# Nanobody mutations against a Methylomonas PilZ domain protein

Target, a PilZ domain-containing protein from Methylomonas: MTPKDLPMIDFDELDLEIELDSLLINKRISVRYRRNDIQAMLKTRSFLFPRLFRVALLDISSKGAAIISHKKLRSNSRVSFFLQFKDGRRFTISGKVANTQAAPRYGLKFDTYQTELAEHLLHTQTDLLFG

Starting nanobody (VHH): QVQLVESGGGLVQAGGSLRLSCAASGFTDGILIMAWYRQAPGKEREWVAAILTGSSSTRYADSVKGRFTISRDNAKNTVYLQMNSLKPEDTAVYYCNVLAISEDEYLGNYWGQGTQVTVSA

Backbone model:
Amino acid sequence: MTPKDLPMIDFDELDLEIELDSLLINKRISVRYRRNDIQAMLKTRSFLFPRLFRVALLDISSKGAAIISHKKLRSNSRVSFFLQFKDGRRFTISGKVANTQAAPRYGLKFDTYQTELAEHLLHTQTDLLFG
Amino acid sequence: QVQLVESGGGLVQAGGSLRLSCAASGFTDGILIMAWYRQAPGKEREWVAAILTGSSSTRYADSVKGRFTISRDNAKNTVYLQMNSLKPEDTAVYYCNVLAISEDEYLGNYWGQGTQVTVSA
């Protein structure tokens, strides 16, 4: 059982950030994060009605996301994915709905590796960096 | 599956030495930081030493600088803590800690079960 109250590692913050960037970001390794500080919205293609709506974010990485959607989504359909972090940082990402197993949980696959998102996720992930 | 196997604890007289080992398995290239913590009776667990697997950079708590040395085996995910000039104040349960990527691709902290080090006056 991992104690939540362990003392922080006494590293130079710059050295730790450089090391983690080298190991993860520079090598474009994808890591999945469970976060509660990110609001997510999805936009689907529609010519008749606006299709922008809020979704629940289950996890997120530089290459995709797992979401809960109250609207039914078709496999392989194209979407725009909007993220807003509690610190105000925003991302807009193009992608598509992955092949899904069951509503209401869907996967999103981004068109490209999202370097700036990966950096922001890593640099703002508090629970793992401070032990 | 992540597994941390600790060894090397025991009873030693003040001024003596012990070498702790921690073997980590269950990741391919996912281990980022390997560290030692300790917890004395009635006290909070405290950080002792760490090694960054990328650069092999090492860091130490002030209370152990010059007496303890952390190192790792480049061929294995095994970390060592060489403890010299031991003092009764070093008596504690020593825990191995690993910051790593799990096989489910989540970044997490992992802990060993601990090994007792007792330094008699």
């Amino acid at each position: 059982m991992t104690p939540k109250d362990l003392p922080m590692i006494d590293f130079d913050e710059l050295d730790l950030e450089i090391e983690l960037d080298s190991l993860l970001i520079n090598k474009r390794i994808s890591v999945r994060y469970r976060r509660n500080d990110i609001q997510a919205m999805l936009k689907t293609r529609s010519f008749l009605f606006p299709r922008l709506f809020r979704v629940a974010l289950l996890d997120i990485s530089s290459k995709g996301a797992a979401i809960i959607s109250h609207k039914k989504l078709r496999s392989n359909s194209r979407v725009s994915f909007f993220l807003q972090f509690k610190d105000g940082r925003r991302f807009t990402i193009s992608g598509k709905v992955a092949n899904t197993q069951a509503a209401p949980r869907y996967g999103l696959k981004f068109d490209t590796y999202q370097t700036e998102l990966a950096e922001h996720l890593l640099h703002t992930q508090t629970d793992l960096l401070f032990g | 599956q992540v597994q941390l196997v600790e060894s090397g604890g025991g009873l030693v007289q003040a001024g003596g030495s012990l070498r702790l080992s921690c073997a980590a398995s269950g990741f391919t290239d996912g281990i980022l930081i390997m560290a030692w913590y300790r917890q004395a009776p009635g006290k909070e667990r405290e950080w002792v030493a760490a090694i960054l697997t990328g650069s092999s950079s090492t860091r130490y708590a002030d209370s152990v600088k010059g007496r303890f040395t952390i190192s790792r085996d480049n061929a294995k995910n095994t970390v060592y803590l060489q403890m010299n000039s031991l003092k009764p104040e070093d008596t504690a349960v020593y825990y191995c800690n690993v910051l790593a990527i799990s096989e489910d691709e989540y970044l997490g902290n992992y802990w060993g079960q601990g090994t007792q080090v007792t330094v008699s006056a």

The site spans the target's N-terminal loop around I9 and F11, a helical face carrying E19, L20 and L23, a loop including V31 and R32, and the C-terminal tail. Initially, the nanobody's framework and CDR2 cover the N-terminal loop, CDR1 and CDR2 meet the helix, and CDR3 reaches V31, R32 and the tail.

All structures and outcomes here are computed predictions, with no binding measured. Numbering is sequential along each chain, not an antibody scheme, and all mutations are in the nanobody. Each candidate is compared with the parent sequence, the best design so far, which carries over unless replaced.

## Candidate 1

T28→I + S55→G + D104→G is predicted to weaken binding, and no reliable pose emerges. T28 in CDR1 and D104 in CDR3 have little contact to lose. S55 in CDR2 hydrogen-bonds to target E19 through both backbone and side chain, so losing its hydroxyl is a plausible cause.

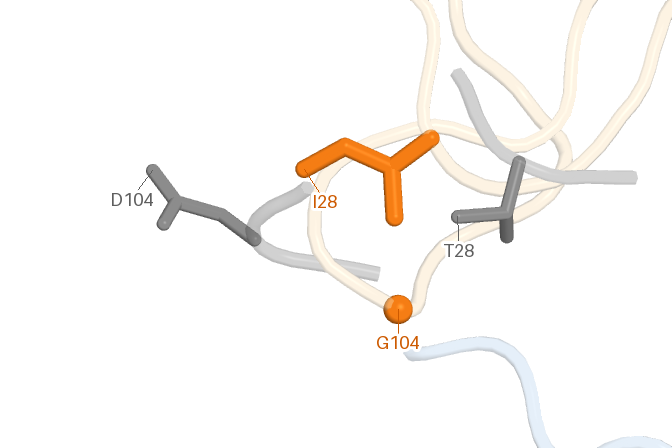
D104→G and T28→I laid onto the parent's pose, with old side chains gray and new ones orange; target residues, blue in the close-ups, are too distant to appear here. These views use one predicted model apiece and draw its polar contacts as dashes; a bond that most other predictions lack is treated as absent in the text.

## Candidate 2

T53→S + R59→Q + Y106→F scores below the parent sequence, with its placement uncertain. In CDR2, T53 only grazes the helix, while R59 lies against target F11, which the shorter glutamine may cover less well. Phenylalanine at CDR3 position 106 cannot make tyrosine's hydrogen bond to target D59. These effects cannot be separated.

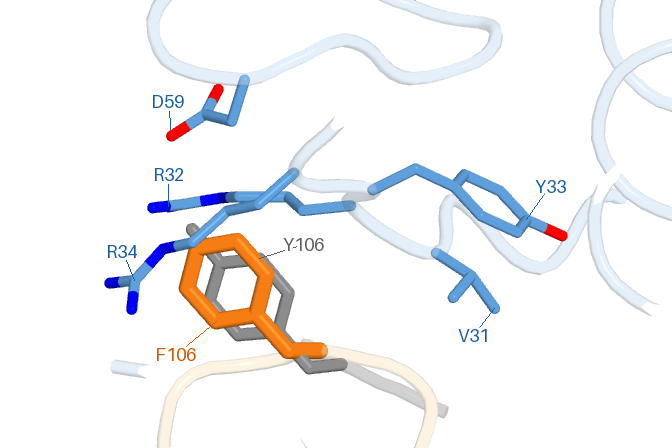
Y106→F beside target R32, R34 and D59.

## Candidate 3

L32→Y + L52→F + Y106→L is a poorer predicted binder and has no dependable pose. In the parent, CDR1's L32 meets target L20, L23 and L24, and CDR2's L52 meets target F11 and E19. Aromatic rings may crowd both spots, while leucine at 106 removes the ring resting on target R32 and R34.

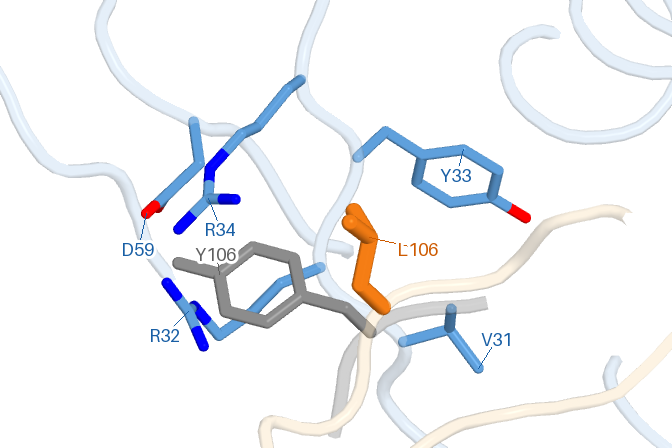
Y106→L beside target R32, R34 and D59.

## Candidate 4

L32→V + I101→W is predicted to be damaging, leaving the complex unresolved. Valine shortens the reach toward the helix leucines. Tryptophan may be too bulky for the spot where CDR3's I101 touches target L24 and V31.

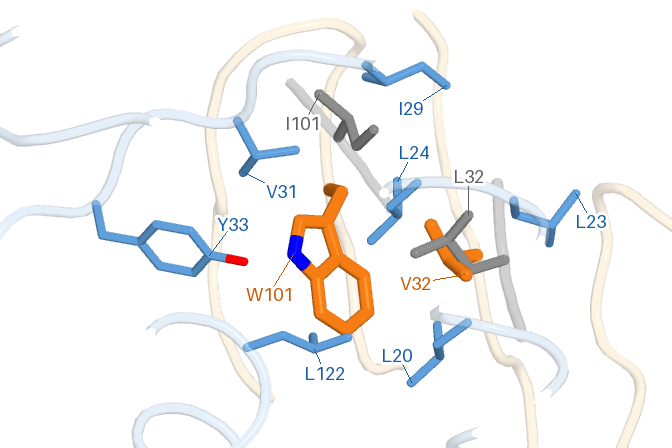
I101→W and L32→V near target L20, L23, L24 and V31.

## Candidate 5

L32→I + T53→K + G108→K is predicted to strengthen binding greatly and becomes the parent sequence. I32 keeps target L20 and L23 but releases L24. K53 gains a backbone hydrogen bond to target E19, and K108 in CDR3, like the glycine before it, has no lasting contact.

Elsewhere, nanobody L52, E105 and L107 gain target D15, S30 and L129 respectively, while packing on target L24 and L128 is lost. The lysines may complement the acidic N-terminal region, but no mutation can be credited alone.

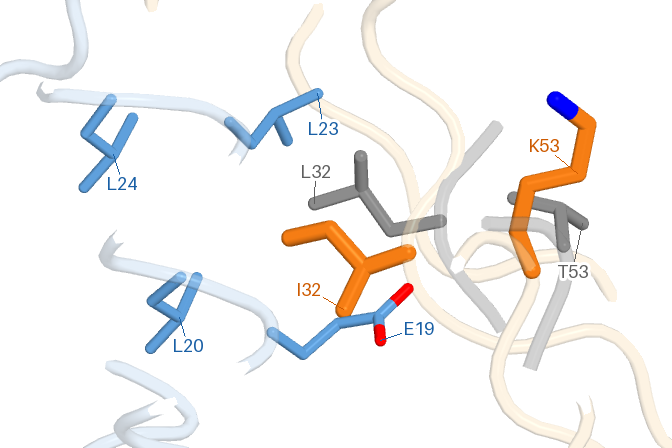
L32→I and T53→K with target E19, L20, L23 and L24.

## Candidate 6

G30→S + I101→V + N109→R scores below the parent sequence. CDR1 position 30 loses its faint contact, and V101 still touches target V31. In CDR3, R109 trades packing on target P3 for hydrogen bonds to the backbone of target D127 and L128. The pose shifts, taking I32 off target L20 and A50 off target I9, which may cost more than the new bonds repay.

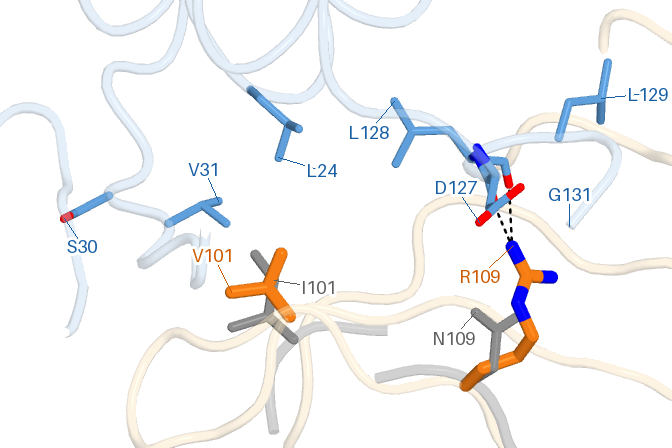
N109→R and I101→V near target V31, D127 and L128, with the parent laid onto the new pose.

## Candidate 7

D29→S + G30→S + E105→D is a much poorer predicted binder, with no convincing pose. The two CDR1 positions only skim the target. CDR3's E105, however, pairs backbone to backbone with target R32 and forms a salt bridge with it. Aspartate keeps the charge but may lack the reach.

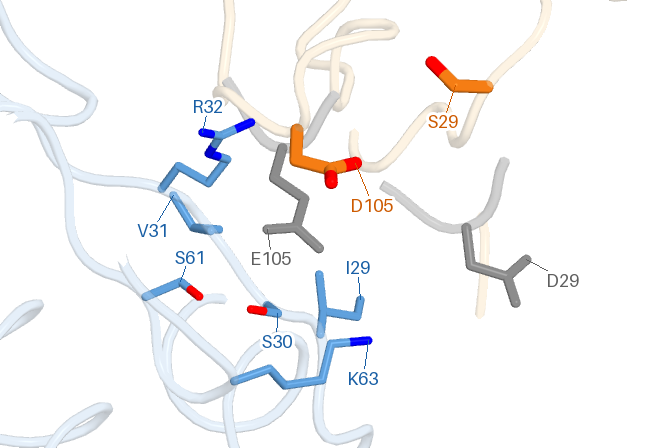
E105→D and D29→S near target I29, S30 and R32.

## Candidate 8

G54→I + S57→T, both in CDR2, is predicted to be advantageous and is carried forward. I54 keeps glycine's backbone hydrogen bond to target E19 and adds packing on target E19, S22, L23 and K27. Position 57 stays marginal, so covering more of the helix with a nonpolar side chain is the likelier explanation.

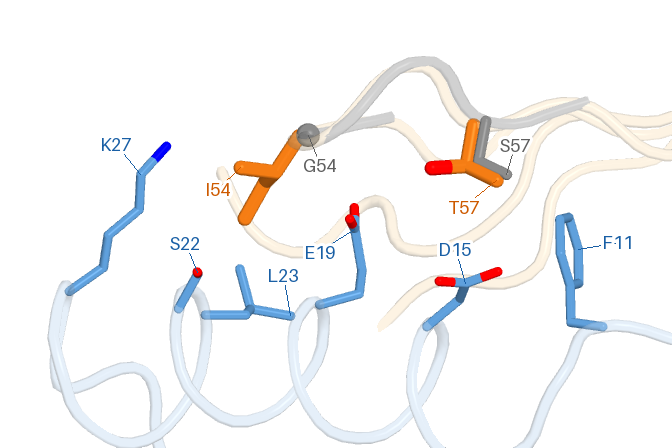
G54→I and S57→T with target F11, E19, S22, L23 and K27.

## Candidate 9

Predicted binding weakens sharply with L52→E + K53→T, and the pose becomes unreliable. L52 sits against target F11, D15 and E19, so glutamate would put a negative charge beside two others and remove nonpolar packing. Reverting K53 also takes away a nearby positive charge.

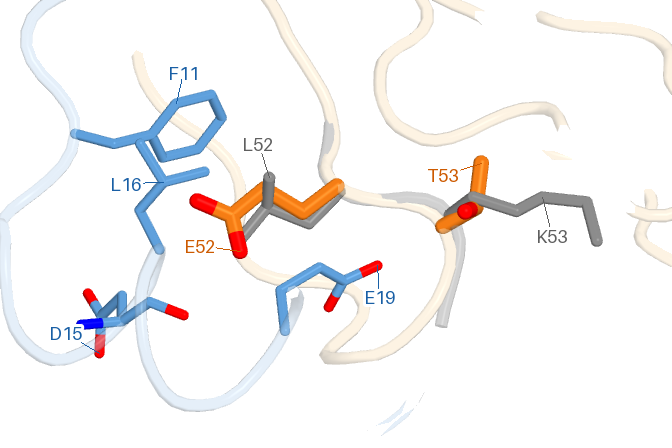
L52→E and K53→T laid onto the parent's pose, near target F11, D15 and E19.

## Candidate 10

L99→G + L107→I + N109→E, all in CDR3, scores far below the parent sequence. G99 loses a slight contact with target L129, and I107 moves from target F130 to V31 and L129. E109 gives up packing on target P3 and merely brushes that segment, including the acidic D5. Nanobody I54 also loses target K27, and framework W111 loses target L6, suggesting a general loosening.

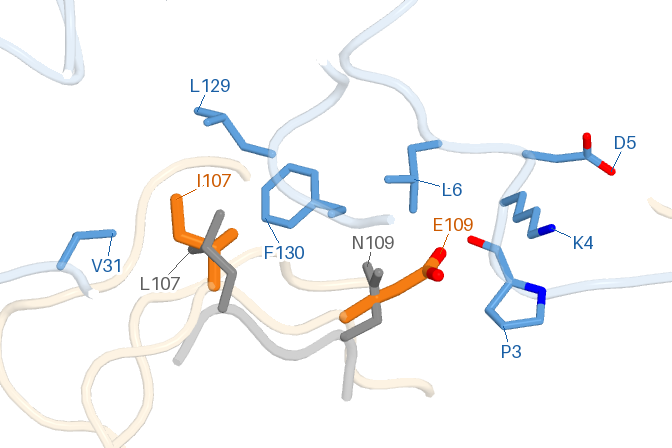
L107→I and N109→E near target P3, D5, V31, L129 and F130.

## Candidate 11

I54→D + T57→S + K108→E is predicted to be highly damaging. D54 forms a salt bridge with target K27 and still touches L23, but the pose shifts. Positions 53 and 54 lose their backbone bonds to target E19, and CDR1's I33 leaves target F11. Neither S57 nor E108 makes lasting contact. One new ion pair appears a poor exchange, and the added negative charge may also hurt.

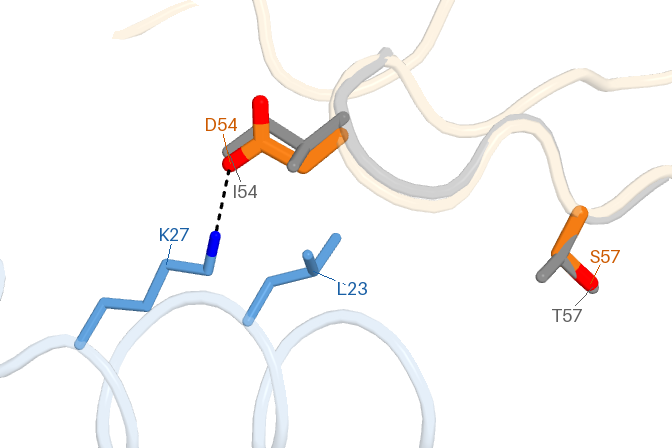
I54→D and T57→S with target L23 and K27, the parent laid onto the new pose.

## Candidate 12

L52→G + S55→D + L99→M gives a far poorer predicted binder that cannot be placed with confidence. Glycine removes the side chain covering target F11, and aspartate puts a like charge where serine bonds to target E19. Either seems likelier to matter than the change at the peripheral L99.

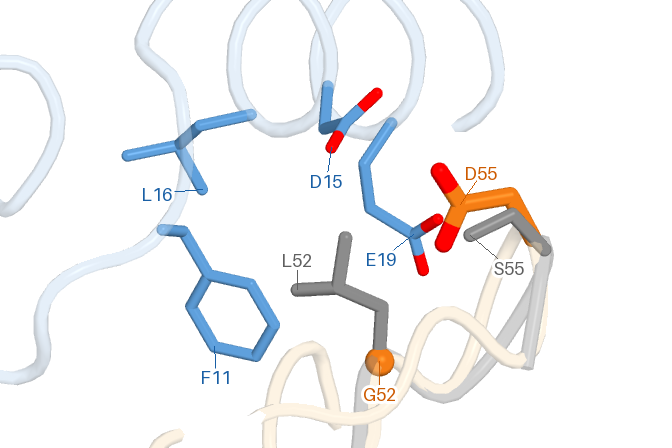
L52→G and S55→D laid onto the parent's pose, near target F11, D15 and E19.

## Candidate 13

I32→L + S102→A + L107→F scores above the parent sequence and replaces it. The restored L32 adds target E19 to its contacts with L20 and L23, while CDR3 position 102 stays out of contact. Whereas L107 packs only on target F130, F107 also reaches L20, L23 and V31. The ring may help by joining these nonpolar surfaces, though its effect is not isolated.

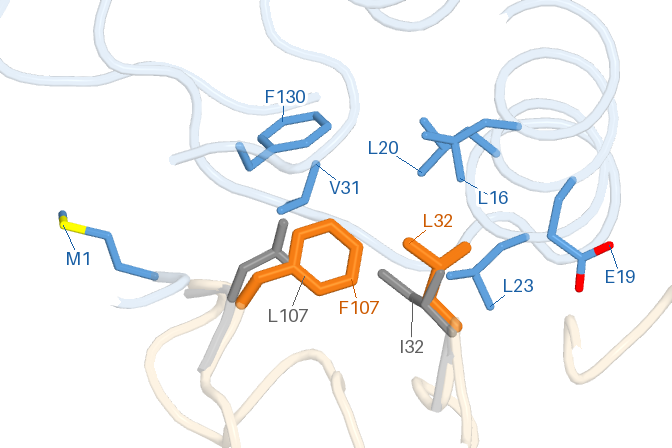
L107→F and I32→L with target E19, L20, L23, V31 and F130.

## Candidate 14

I51→Y + I54→L + I101→L is predicted to weaken binding severely, and no trustworthy pose remains. The leucines keep isoleucine's size but alter its branching, at the helix and at target V31. I51 in CDR2 hardly contacts the target, so tyrosine might instead disturb the nanobody's own packing. The contacts do not settle the cause.

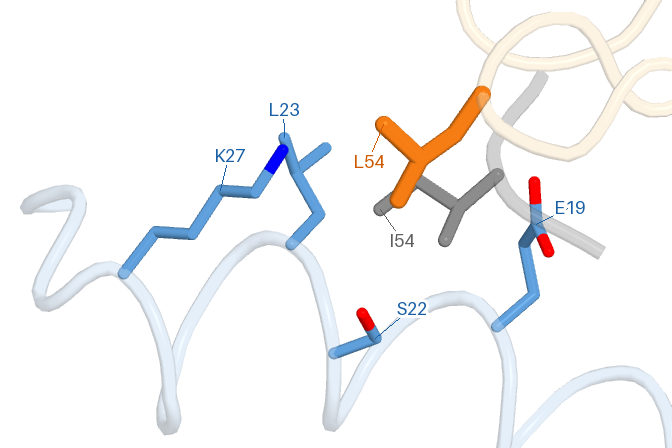
I54→L beside target E19, S22, L23 and K27.

## Candidate 15

L52→R + I101→E + Y106→Q scores far below the parent sequence, without a credible pose. Arginine might seem suited to target D15 and E19, but position 52 also covers target F11. Glutamate brings a charge to the nonpolar target V31, and glutamine removes the ring on target R32 and R34. Lost packing could explain the result at any of the three.

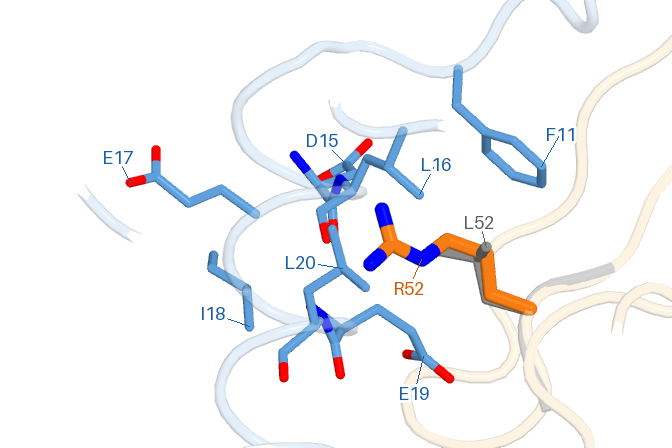
L52→R laid onto the parent's pose, near target F11, D15 and E19.

## Candidate 16

L99→F + Y106→F + F107→M is predicted to be tolerated, scoring about level with the parent sequence, which is retained. F99 packs on target L129. F106 keeps its packing on target R32, R34 and D59 without the hydrogen bond, so the hydroxyl looks dispensable here. M107 holds target V31 and F130 but releases the helix, a loss that F99 may offset.

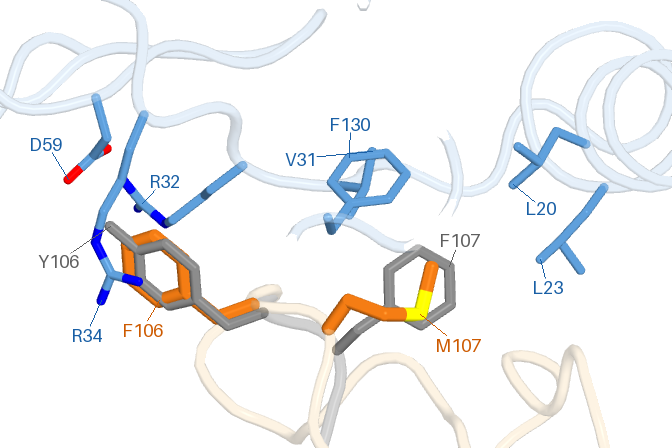
F107→M and Y106→F near target L20, L23, V31, R32, D59 and F130.

## Candidate 17

I31→L + I33→P + S55→M is a much poorer predicted binder. CDR1 position 31 remains marginal, but P33 abandons target I9 and F11 for F130. M55 packs on target D15 and I18 and keeps only the backbone bond to E19. Nanobody R59 also loses a salt bridge with target D15. New contacts, including T57 with target D15, apparently cannot compensate.

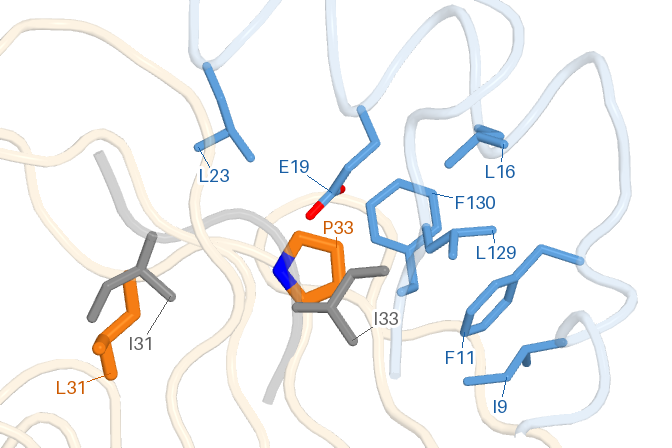
I33→P and I31→L near target I9, F11, L23 and F130.

## Candidate 18

With G30→S + K53→T + F107→L, predicted binding falls steeply. S30 has no lasting contact, and L107 keeps target F130 but loses L20, L23 and V31. T53 retains the backbone bond to target E19, so that bond does not require lysine. Lost packing and lost positive charge are both plausible causes.

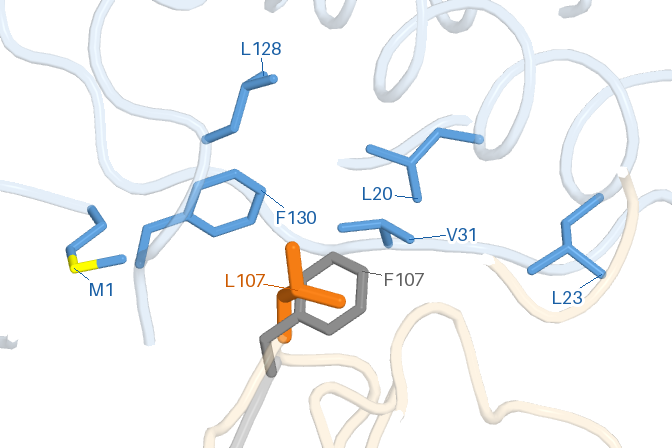
F107→L with target L20, L23, V31 and F130.

## The resulting design

Candidate 13 is the best overall, a far better predicted binder than the starting nanobody, with a confidently modelled interface. It carries T53→K + G54→I + S57→T + S102→A + L107→F + G108→K.

Final sequence: QVQLVESGGGLVQAGGSLRLSCAASGFTDGILIMAWYRQAPGKEREWVAAILKISSTTRYADSVKGRFTISRDNAKNTVYLQMNSLKPEDTAVYYCNVLAIAEDEYFKNYWGQGTQVTVSA

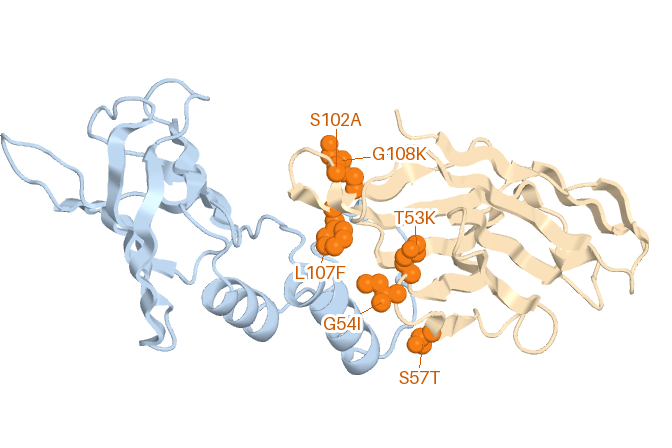
The final complex, with the target pale blue, the nanobody pale orange and side chains that differ from the start as orange spheres.

## What the target wants

The predictions favor nonpolar cover for target I9 and F11, supplied by nanobody I33, W47, A50 and L52, with R59 adding a salt bridge to target D15. On the helix, they favor leucine or isoleucine at 32 and isoleucine at 54. Target E19 is held by the backbone of nanobody positions 53 to 55 and the hydroxyl of S55.

In CDR3, they favor I101 against target V31, E105 paired with target R32, and an aromatic ring at 106. Position 107 suits a large nonpolar side chain touching both target V31 and F130, with phenylalanine also reaching the helix. The lysines at 53 and 108 appear worth keeping, though their role is uncertain.

The predictions argue against replacing L52 or S55, putting proline at 33, adding acidic residues near the target's acidic stretch, and trading broad packing for an isolated polar contact. Because every candidate combines mutations, these single-position preferences remain inferences.